The target is a Uma2 family endonuclease from Cytophagales.

Target sequence: MEAVVELPDYEAERGKPIPSKNHAIIQSNLLVELTLNYRGTYQFLSEISLENPRAVPDVAIFSPMPYDPLHDEVRLNQIPLGVIEIMSPSQTQDELIDKAEAYFQAGVQSYWLVNPVFRIVHILHSRDEYTNVTEGTLTDSRLNISLPLANLFQ

Starting minibinder sequence: MSEEEKLKEVIRKAQIVINTLELFLKLHEWLVKSGHEKNYKENKEGVKIVLEKASKQMEEIYEELKKVN

The two are predicted to dock like this:
Amino acid sequence: MEAVVELPDYEAERGKPIPSKNHAIIQSNLLVELTLNYRGTYQFLSEISLENPRAVPDVAIFSPMPYDPLHDEVRLNQIPLGVIEIMSPSQTQDELIDKAEAYFQAGVQSYWLVNPVFRIVHILHSRDEYTNVTEGTLTDSRLNISLPLANLFQ
Amino acid sequence: MSEEEKLKEVIRKAQIVINTLELFLKLHEWLVKSGHEKNYKENKEGVKIVLEKASKQMEEIYEELKKVN
Repeated sequence: MEAVVELPDYEAERGKPIPSKNHAIIQSNLLVELTLNYRGTYQFLSEISLENPRAVPDVAIFSPMPYDPLHDEVRLNQIPLGVIEIMSPSQTQDELIDKAEAYFQAGVQSYWLVNPVFRIVHILHSRDEYTNVTEGTLTDSRLNISLPLANLFQ
Repeated sequence: MSEEEKLKEVIRKAQIVINTLELFLKLHEWLVKSGHEKNYKENKEGVKIVLEKASKQMEEIYEELKKVN
């Protein structure tokens, strides 16, 4: 029988600082754009703890999941189809690269890096397949997701 | 805001732009090391745009510095 273990604190689990105002604005705008247009096709989870890799992405993209009030999970073993990370100026260069590699090694198909200072989204499907979205419509061709880029930064 | 606080804010903004630029350039260095020629054009365009955005932000920060006594 598994012993009851106290959950790690939020910042330790995330491996980065508590989100700033701009981080929170972008994360909220992402969830609105994604959920309003793609609910039923994907399940979007914010701040969900993953087992593999051991991480808490800002937004994770999954296949549809049922809501079950009597079956809840704290740490998901399922590998998301995609993850979205909002860059912080305080992150180290190695943390950024190591995280991207860990997600791809685990089987994540799409990795979005949102640059809030420059208002750019980098969409990576692998180290060798990616696009930089700097204006207009953001499109993830692997997941068939599109949204207006400017809506994230408002 | 005191003049000292205004100067501290200018320095903080410049540091944010510098740190963000460093992260972006590291990302594109990592992408270039993948070695696929089809990615070169995308990487070059990405670097160009980020340098332009960083330059514009630094110009704006300098205009703020001009207002500090």

All structures and binding effects described here were computed, and would need confirming by experiment.

## Round 1

E22G and Q57L together gave a predicted gain and were carried forward in the new incumbent. On the binder's first helix, E22 had only grazed target Q93, whereas G22 made a backbone hydrogen bond to it. On the second helix, L57 gave up glutamine's hydrogen bond to the backbone of target V117 but stayed against F118, whose ring plausibly suited a nonpolar neighbour. Either substitution could have been responsible.

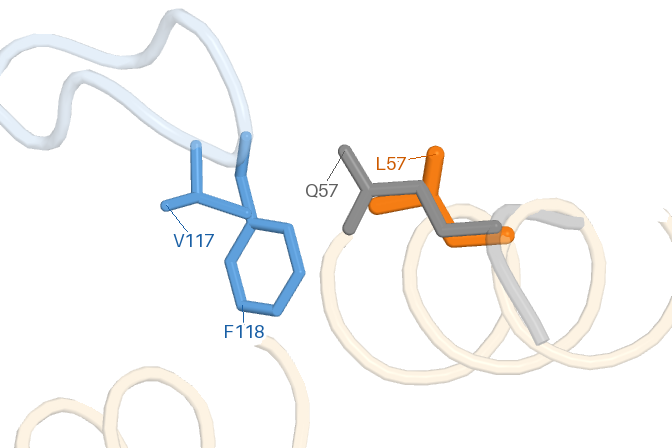
Q57L beside target V117 and F118, with the old side chain gray, the new one orange and target residues blue. Only one of the repeated predictions is pictured each time, with dashes for its possible hydrogen bonds; the text follows the consensus of the predictions, so the two can differ.

## Round 2

The variant with G22L, L23E, L27Y and V50K ranked far lower than the incumbent. Position 22 lost its bond to target Q93, E23 left L96, and Y27 left L113, while K50 kept target F118 and added a hydrogen bond to N132. Trading two leucines on a largely hydrophobic patch for a carboxylate and a bulky phenol probably cost more than new hydrogen bonds returned.

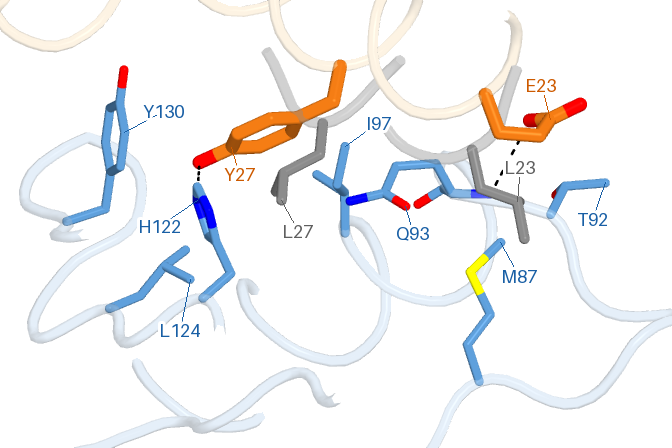
L23E and L27Y with target M87, Q93, I97 and H122.

## Round 3

Combining W30Y, N43Y and G46E produced a predicted loss. The binder's W30 had spanned target I97, A100, E101, F104, L124 and R127; the smaller tyrosine ring retained only I97 and E101. Y43 lost the hydrogen bond to target Y130, and E46 gained one to N132, apparently too little compensation.

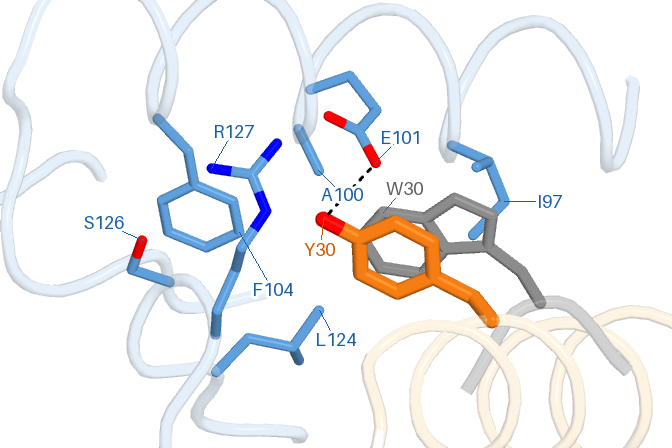
W30Y among target I97, E101, F104 and R127.

## Round 4

L31R with E42Y was predicted to be severely damaging. Arginine exchanged leucine's packing against target R127 for a hydrogen bond to its backbone. Y42 merely brushed target Y130, where glutamate had lain along Y130 and T131 and bonded to the N132 backbone. Binder N39 and N43 also stopped packing against Y130, suggesting a looser fit along this target strand.

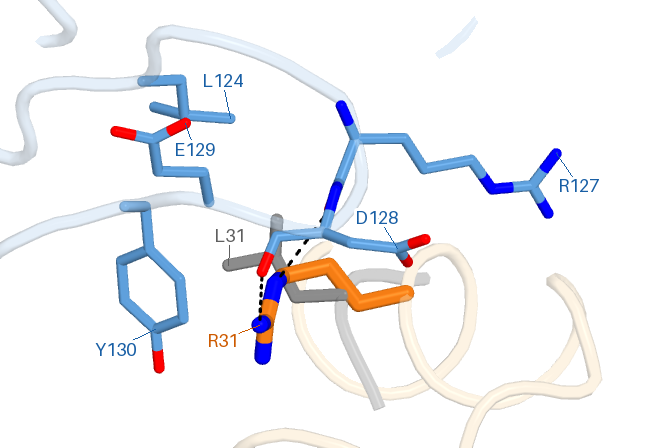
L31R near target L124, R127 and Y130.

## Round 5

A large predicted loss followed K26E, L27A, I49T and K53Q. The binder could no longer be placed reliably, so only the old contacts offered clues. K26 had rested on target Q93 and I97, L27 on L113 and H122, I49 on T134, and K53 on F118 and I120. Shortening all four side chains, and reversing one charge, may have undermined both helices at once.

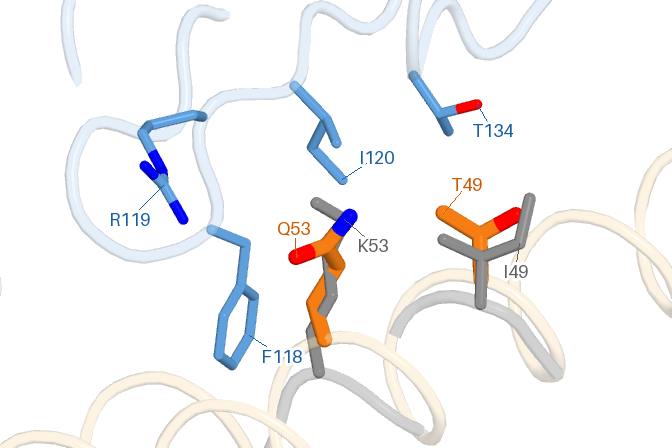
K53Q and I49T with target F118, I120 and T134.

## Round 6

With H28Q and W30R, the design ranked far lower. Q28 gained a hydrogen bond to target Y130, but R30 kept only I97 of the tryptophan's packing partners and brought a positive charge close to target R127. Lost aromatic surface and charge repulsion were the likely costs.

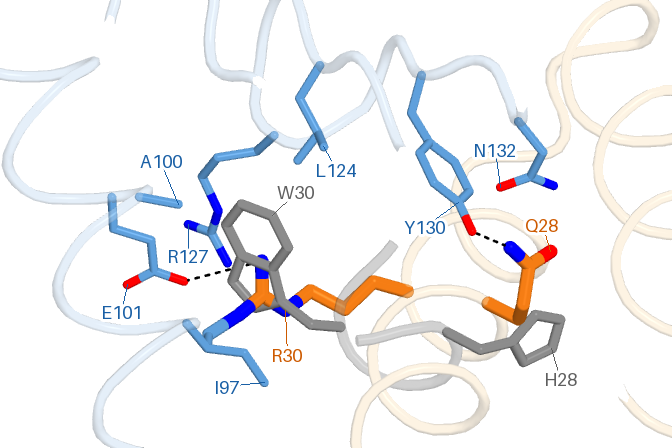
W30R and H28Q with target I97, R127 and Y130.

## Round 7

L23N and E42S were predicted to be damaging. N23 hydrogen-bonded to the backbone of target Q91 but abandoned the nonpolar M87 and L96. The short S42 still touched target Y130, yet no longer reached T131 or the N132 backbone. Both positions shed packing, so either could have contributed.

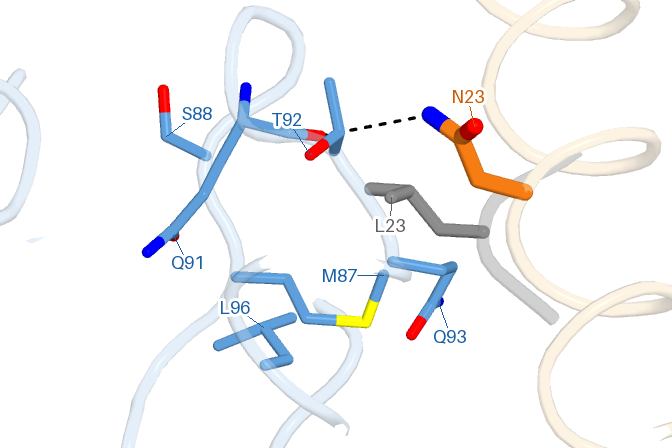
L23N beside target M87, Q91, Q93 and L96.

## Round 8

Pairing W30E with E42Q brought a large predicted loss, and no dependable model of the complex emerged. W30E replaced a broad ring that had hydrogen-bonded to target E101 with an acid that could repel it. That seemed the harsher change chemically, although the effect of E42Q was not separated from it.

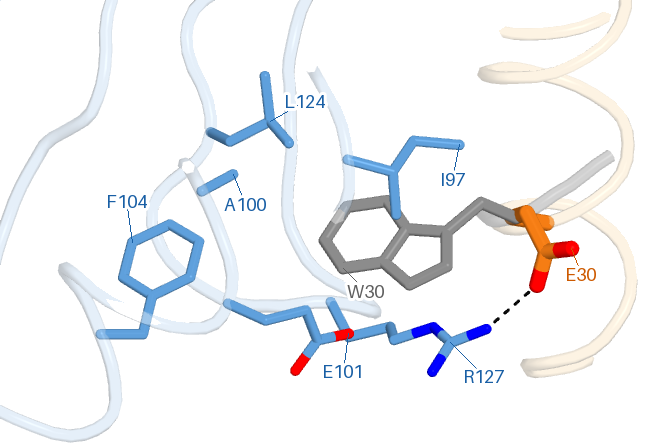
W30E with target I97, A100, E101 and R127.

## Round 9

T20W, L21V and N39K ranked far lower as a set, leaving the binding arrangement uncertain. In the incumbent, the small T20 had sat against target V117 and F118, L21 had skimmed F118, and N39 had bonded to the D128 backbone. Tryptophan may have crowded the first site, and lysine may have been too long to reproduce asparagine's bond.

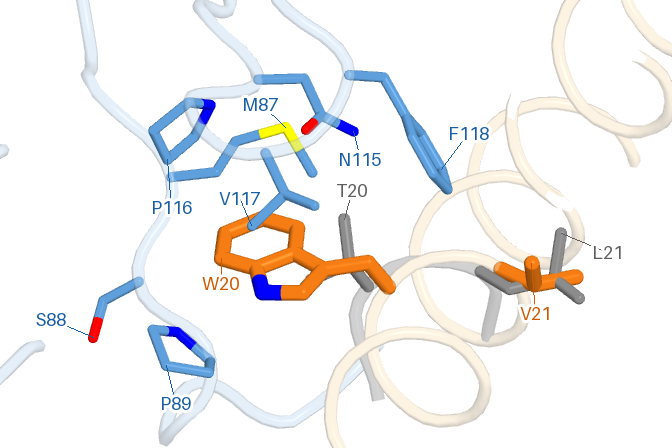
T20W and L21V near target P89, V117 and F118.

## Round 10

Substituting L23E, L27V and A54R was predicted to be very damaging. E23 again bonded to the backbone of target Q93, this time losing both M87 and L96. The shorter V27 scarcely reached target L113 and lost H122, while R54 remained on F118. As in round 2, the contacts pointed to the loss of the two leucines' packing.

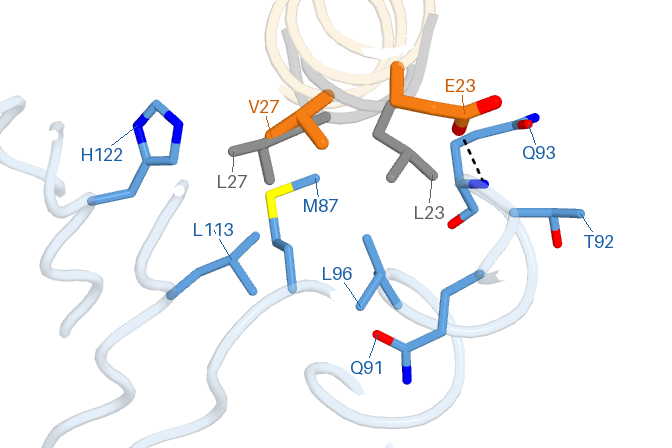
L23E and L27V with target M87, L96, L113 and H122.

## Round 11

T20Q, W30I, N39F and N43W resulted in a large predicted loss, with no trustworthy placement of the binder. Isoleucine was unlikely to cover the surface that W30 had occupied. The aromatics at 39 and 43 also replaced small amides that had hydrogen-bonded to target D128 and Y130, so extra hydrophobic bulk there did not appear to compensate.

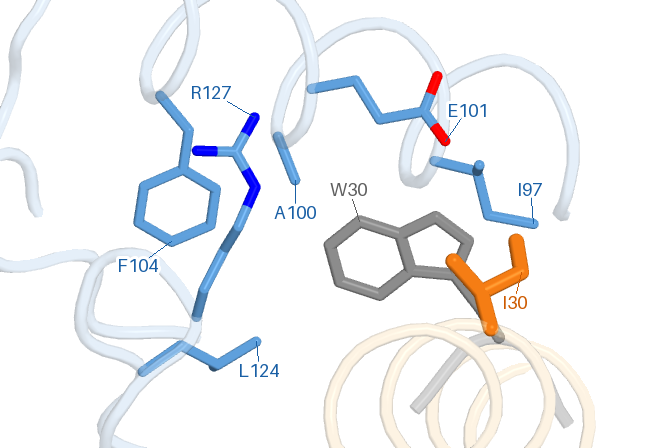
W30I among target I97, F104, L124 and R127.

## Round 12

The design carrying L23K, K26M, L31N and A54L ranked far lower, and its geometry was too uncertain for new contacts to be read. L23 had covered target M87, Q93 and L96, and L31 had lain against R127 and Y130. Making one charged and the other polar plausibly weakened two separate packing sites.

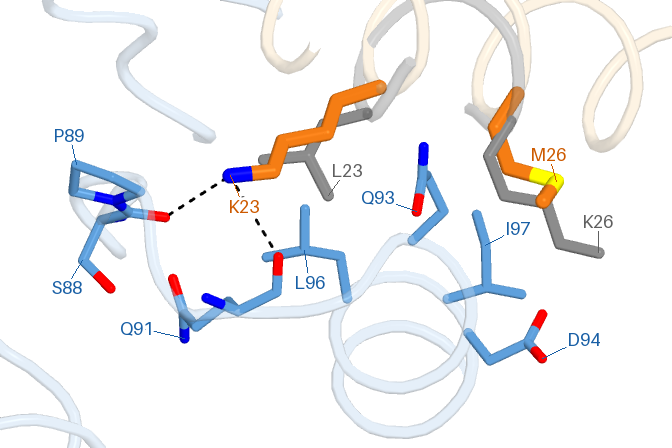
L23K and K26M near target Q93, L96 and I97.

## Round 13

L23K, L27F, E42D and N43S amounted to a large predicted loss. K23 preserved the leucine's packing partners and hydrogen-bonded to the backbones of target S88, P89 and Q91, though burying its charge may have offset those bonds. F27 kept target L113 and exchanged H122 for L124. On the second helix, the shortened D42 and S43 lost their hydrogen bonds to target N132 and Y130.

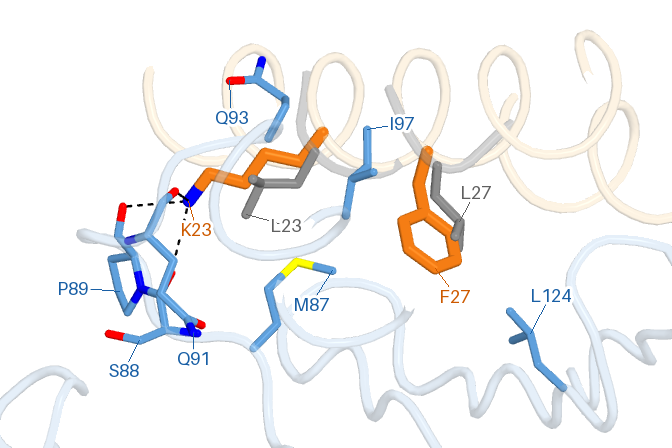
L23K and L27F with target S88, P89, Q91 and L124.

## Round 14

K26Q, H36S and N43A were predicted to be strongly advantageous, and this variant became the incumbent. Q26 traded packing on target I97 for a hydrogen bond to Q93. In the binder's loop, where H36 had made no consistent contact, S36 settled against target D128 and bonded to its backbone. A43 hydrogen-bonded to target Y130 through its own backbone. Smaller residues may have let the binder seat better there, but no single substitution could be credited.

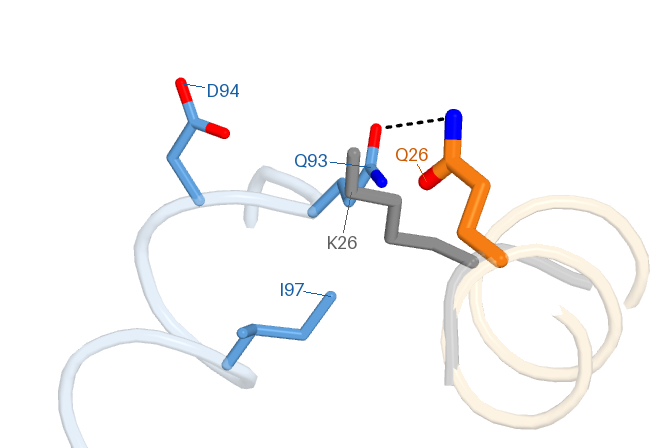
K26Q beside target Q93, D94 and I97.

## Round 15

Adding F24S, Q26K, L31F and V50S gave a design that ranked higher and replaced the incumbent. F31 retained leucine's contacts with target L124, R127 and Y130 and extended across D128 and E129, a plausible source of the gain. S24 relinquished target H122, and S50 stayed on F118. The restored K26 regained target I97 while losing the Q93 hydrogen bond, suggesting that this bond was dispensable.

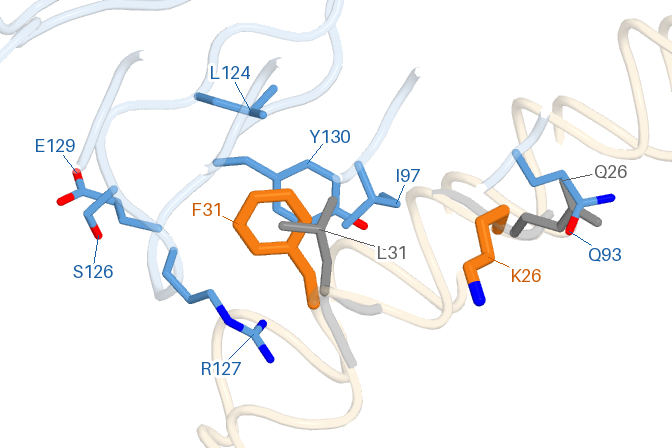
L31F and Q26K with target Q93, I97, R127 and Y130.

## Round 16

Against that incumbent, L23H with F31G was a large predicted loss. H23 kept much of the leucine's packing and bonded to the backbone of target Q91. G31, however, retained only a glancing contact with target Y130. Removing the ring probably left a gap, and glycine may also have destabilized the helix. A new salt bridge between binder K26 and target D94 did not rescue the design.

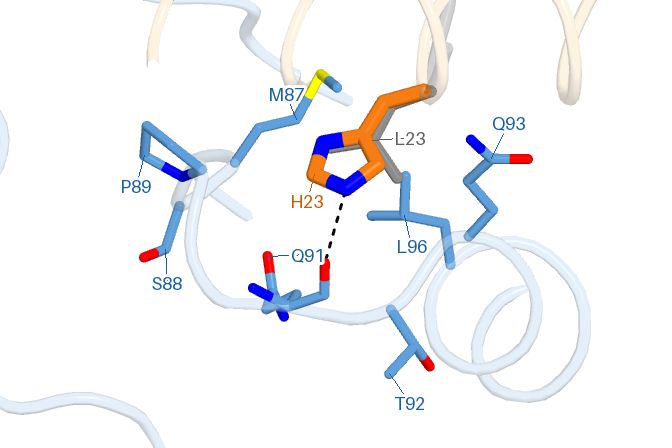
L23H near target M87, P89, Q91 and L96.

## Round 17

The combination of T20Y and F31L ranked lower. Y20 left target F118 but spread over M87, S88, P89, P116 and V117, bonding to the M87 backbone. L31 withdrew from target D128 and E129. The result fitted a preference for phenylalanine at 31, although the tyrosine could have carried a cost that its broader contacts did not reveal.

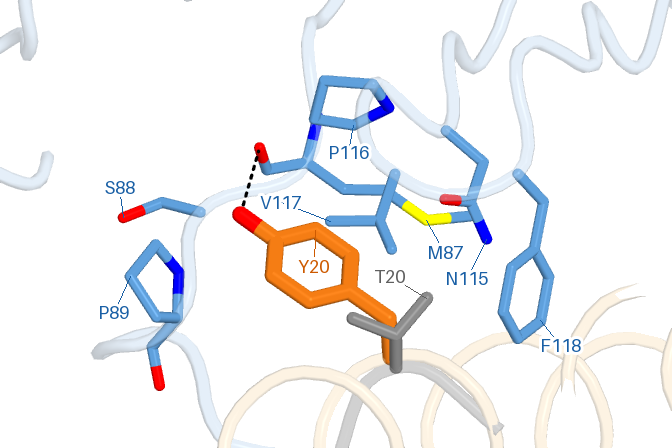
T20Y with target M87, P89, V117 and F118.

## Round 18

L23F, K26Q and F31N were predicted to be highly damaging. F23 reached target L113 and Q26 hydrogen-bonded to D94, but N31 held only Y130 of the phenylalanine's partners. Binder I16 and N19 also came away from target P89. Lost coverage at 31 was a likely cause, perhaps compounded by the larger ring at 23 shifting the helix.

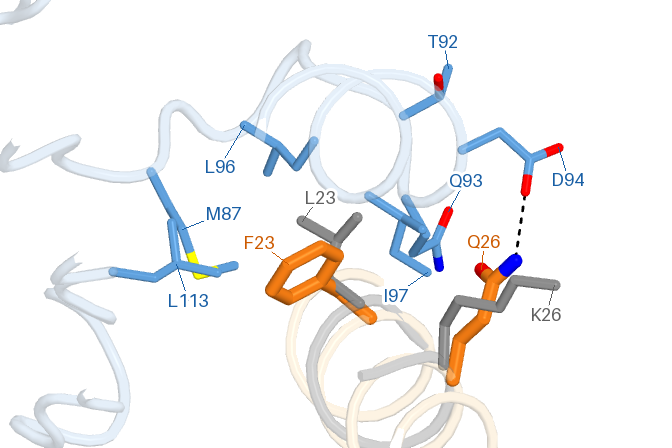
L23F and K26Q with target M87, D94, L96 and L113.

## The final design

The round 15 variant was the best overall and ranked far higher than the start. It carried E22G, F24S, L31F, H36S, N43A, V50S and Q57L, and its interface was modelled with confidence.

Final sequence: MSEEEKLKEVIRKAQIVINTLGLSLKLHEWFVKSGSEKNYKEAKEGVKISLEKASKLMEEIYEELKKVN

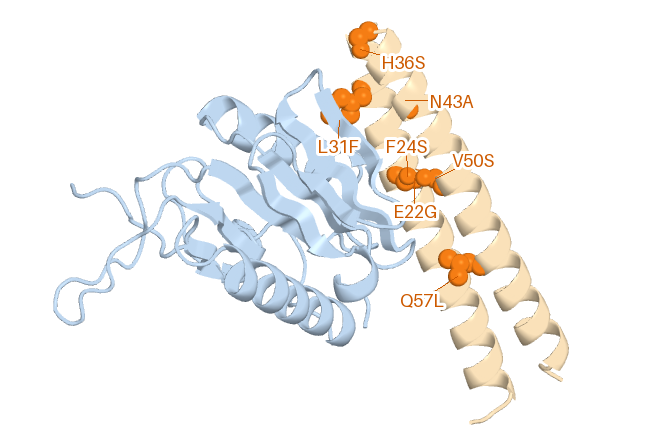
The final complex, with the target pale blue, the binder pale orange and side chains that differ from the start as orange spheres.

## What this target wants

The predictions favored a hydrophobic face on the binder's first helix: L23 against target M87 and L96, L27 against L113 and H122, W30 reaching from I97 to R127, and F31 over L124 and the stretch from R127 to Y130. Leucine appeared to suit the first two sites and broad aromatics the other two. Every variant replacing L23, L27 or W30 ranked lower, although each also contained other substitutions.

Around that core, they favored a compact T20 beside target V117, small residues at 36 and 43, and N39 and E42 hydrogen-bonding to the target backbone at D128 and N132. Binder S50, K53, A54 and L57 gathered around target F118, offering small side chains or aliphatic surface to its ring.

The changes to avoid, on these predictions, were polar or charged residues in the core, smaller side chains at 27, 30 or 31, and bulky aromatics at 20 or along 39, 42 and 43. New hydrogen bonds repeatedly failed to make up for lost core packing.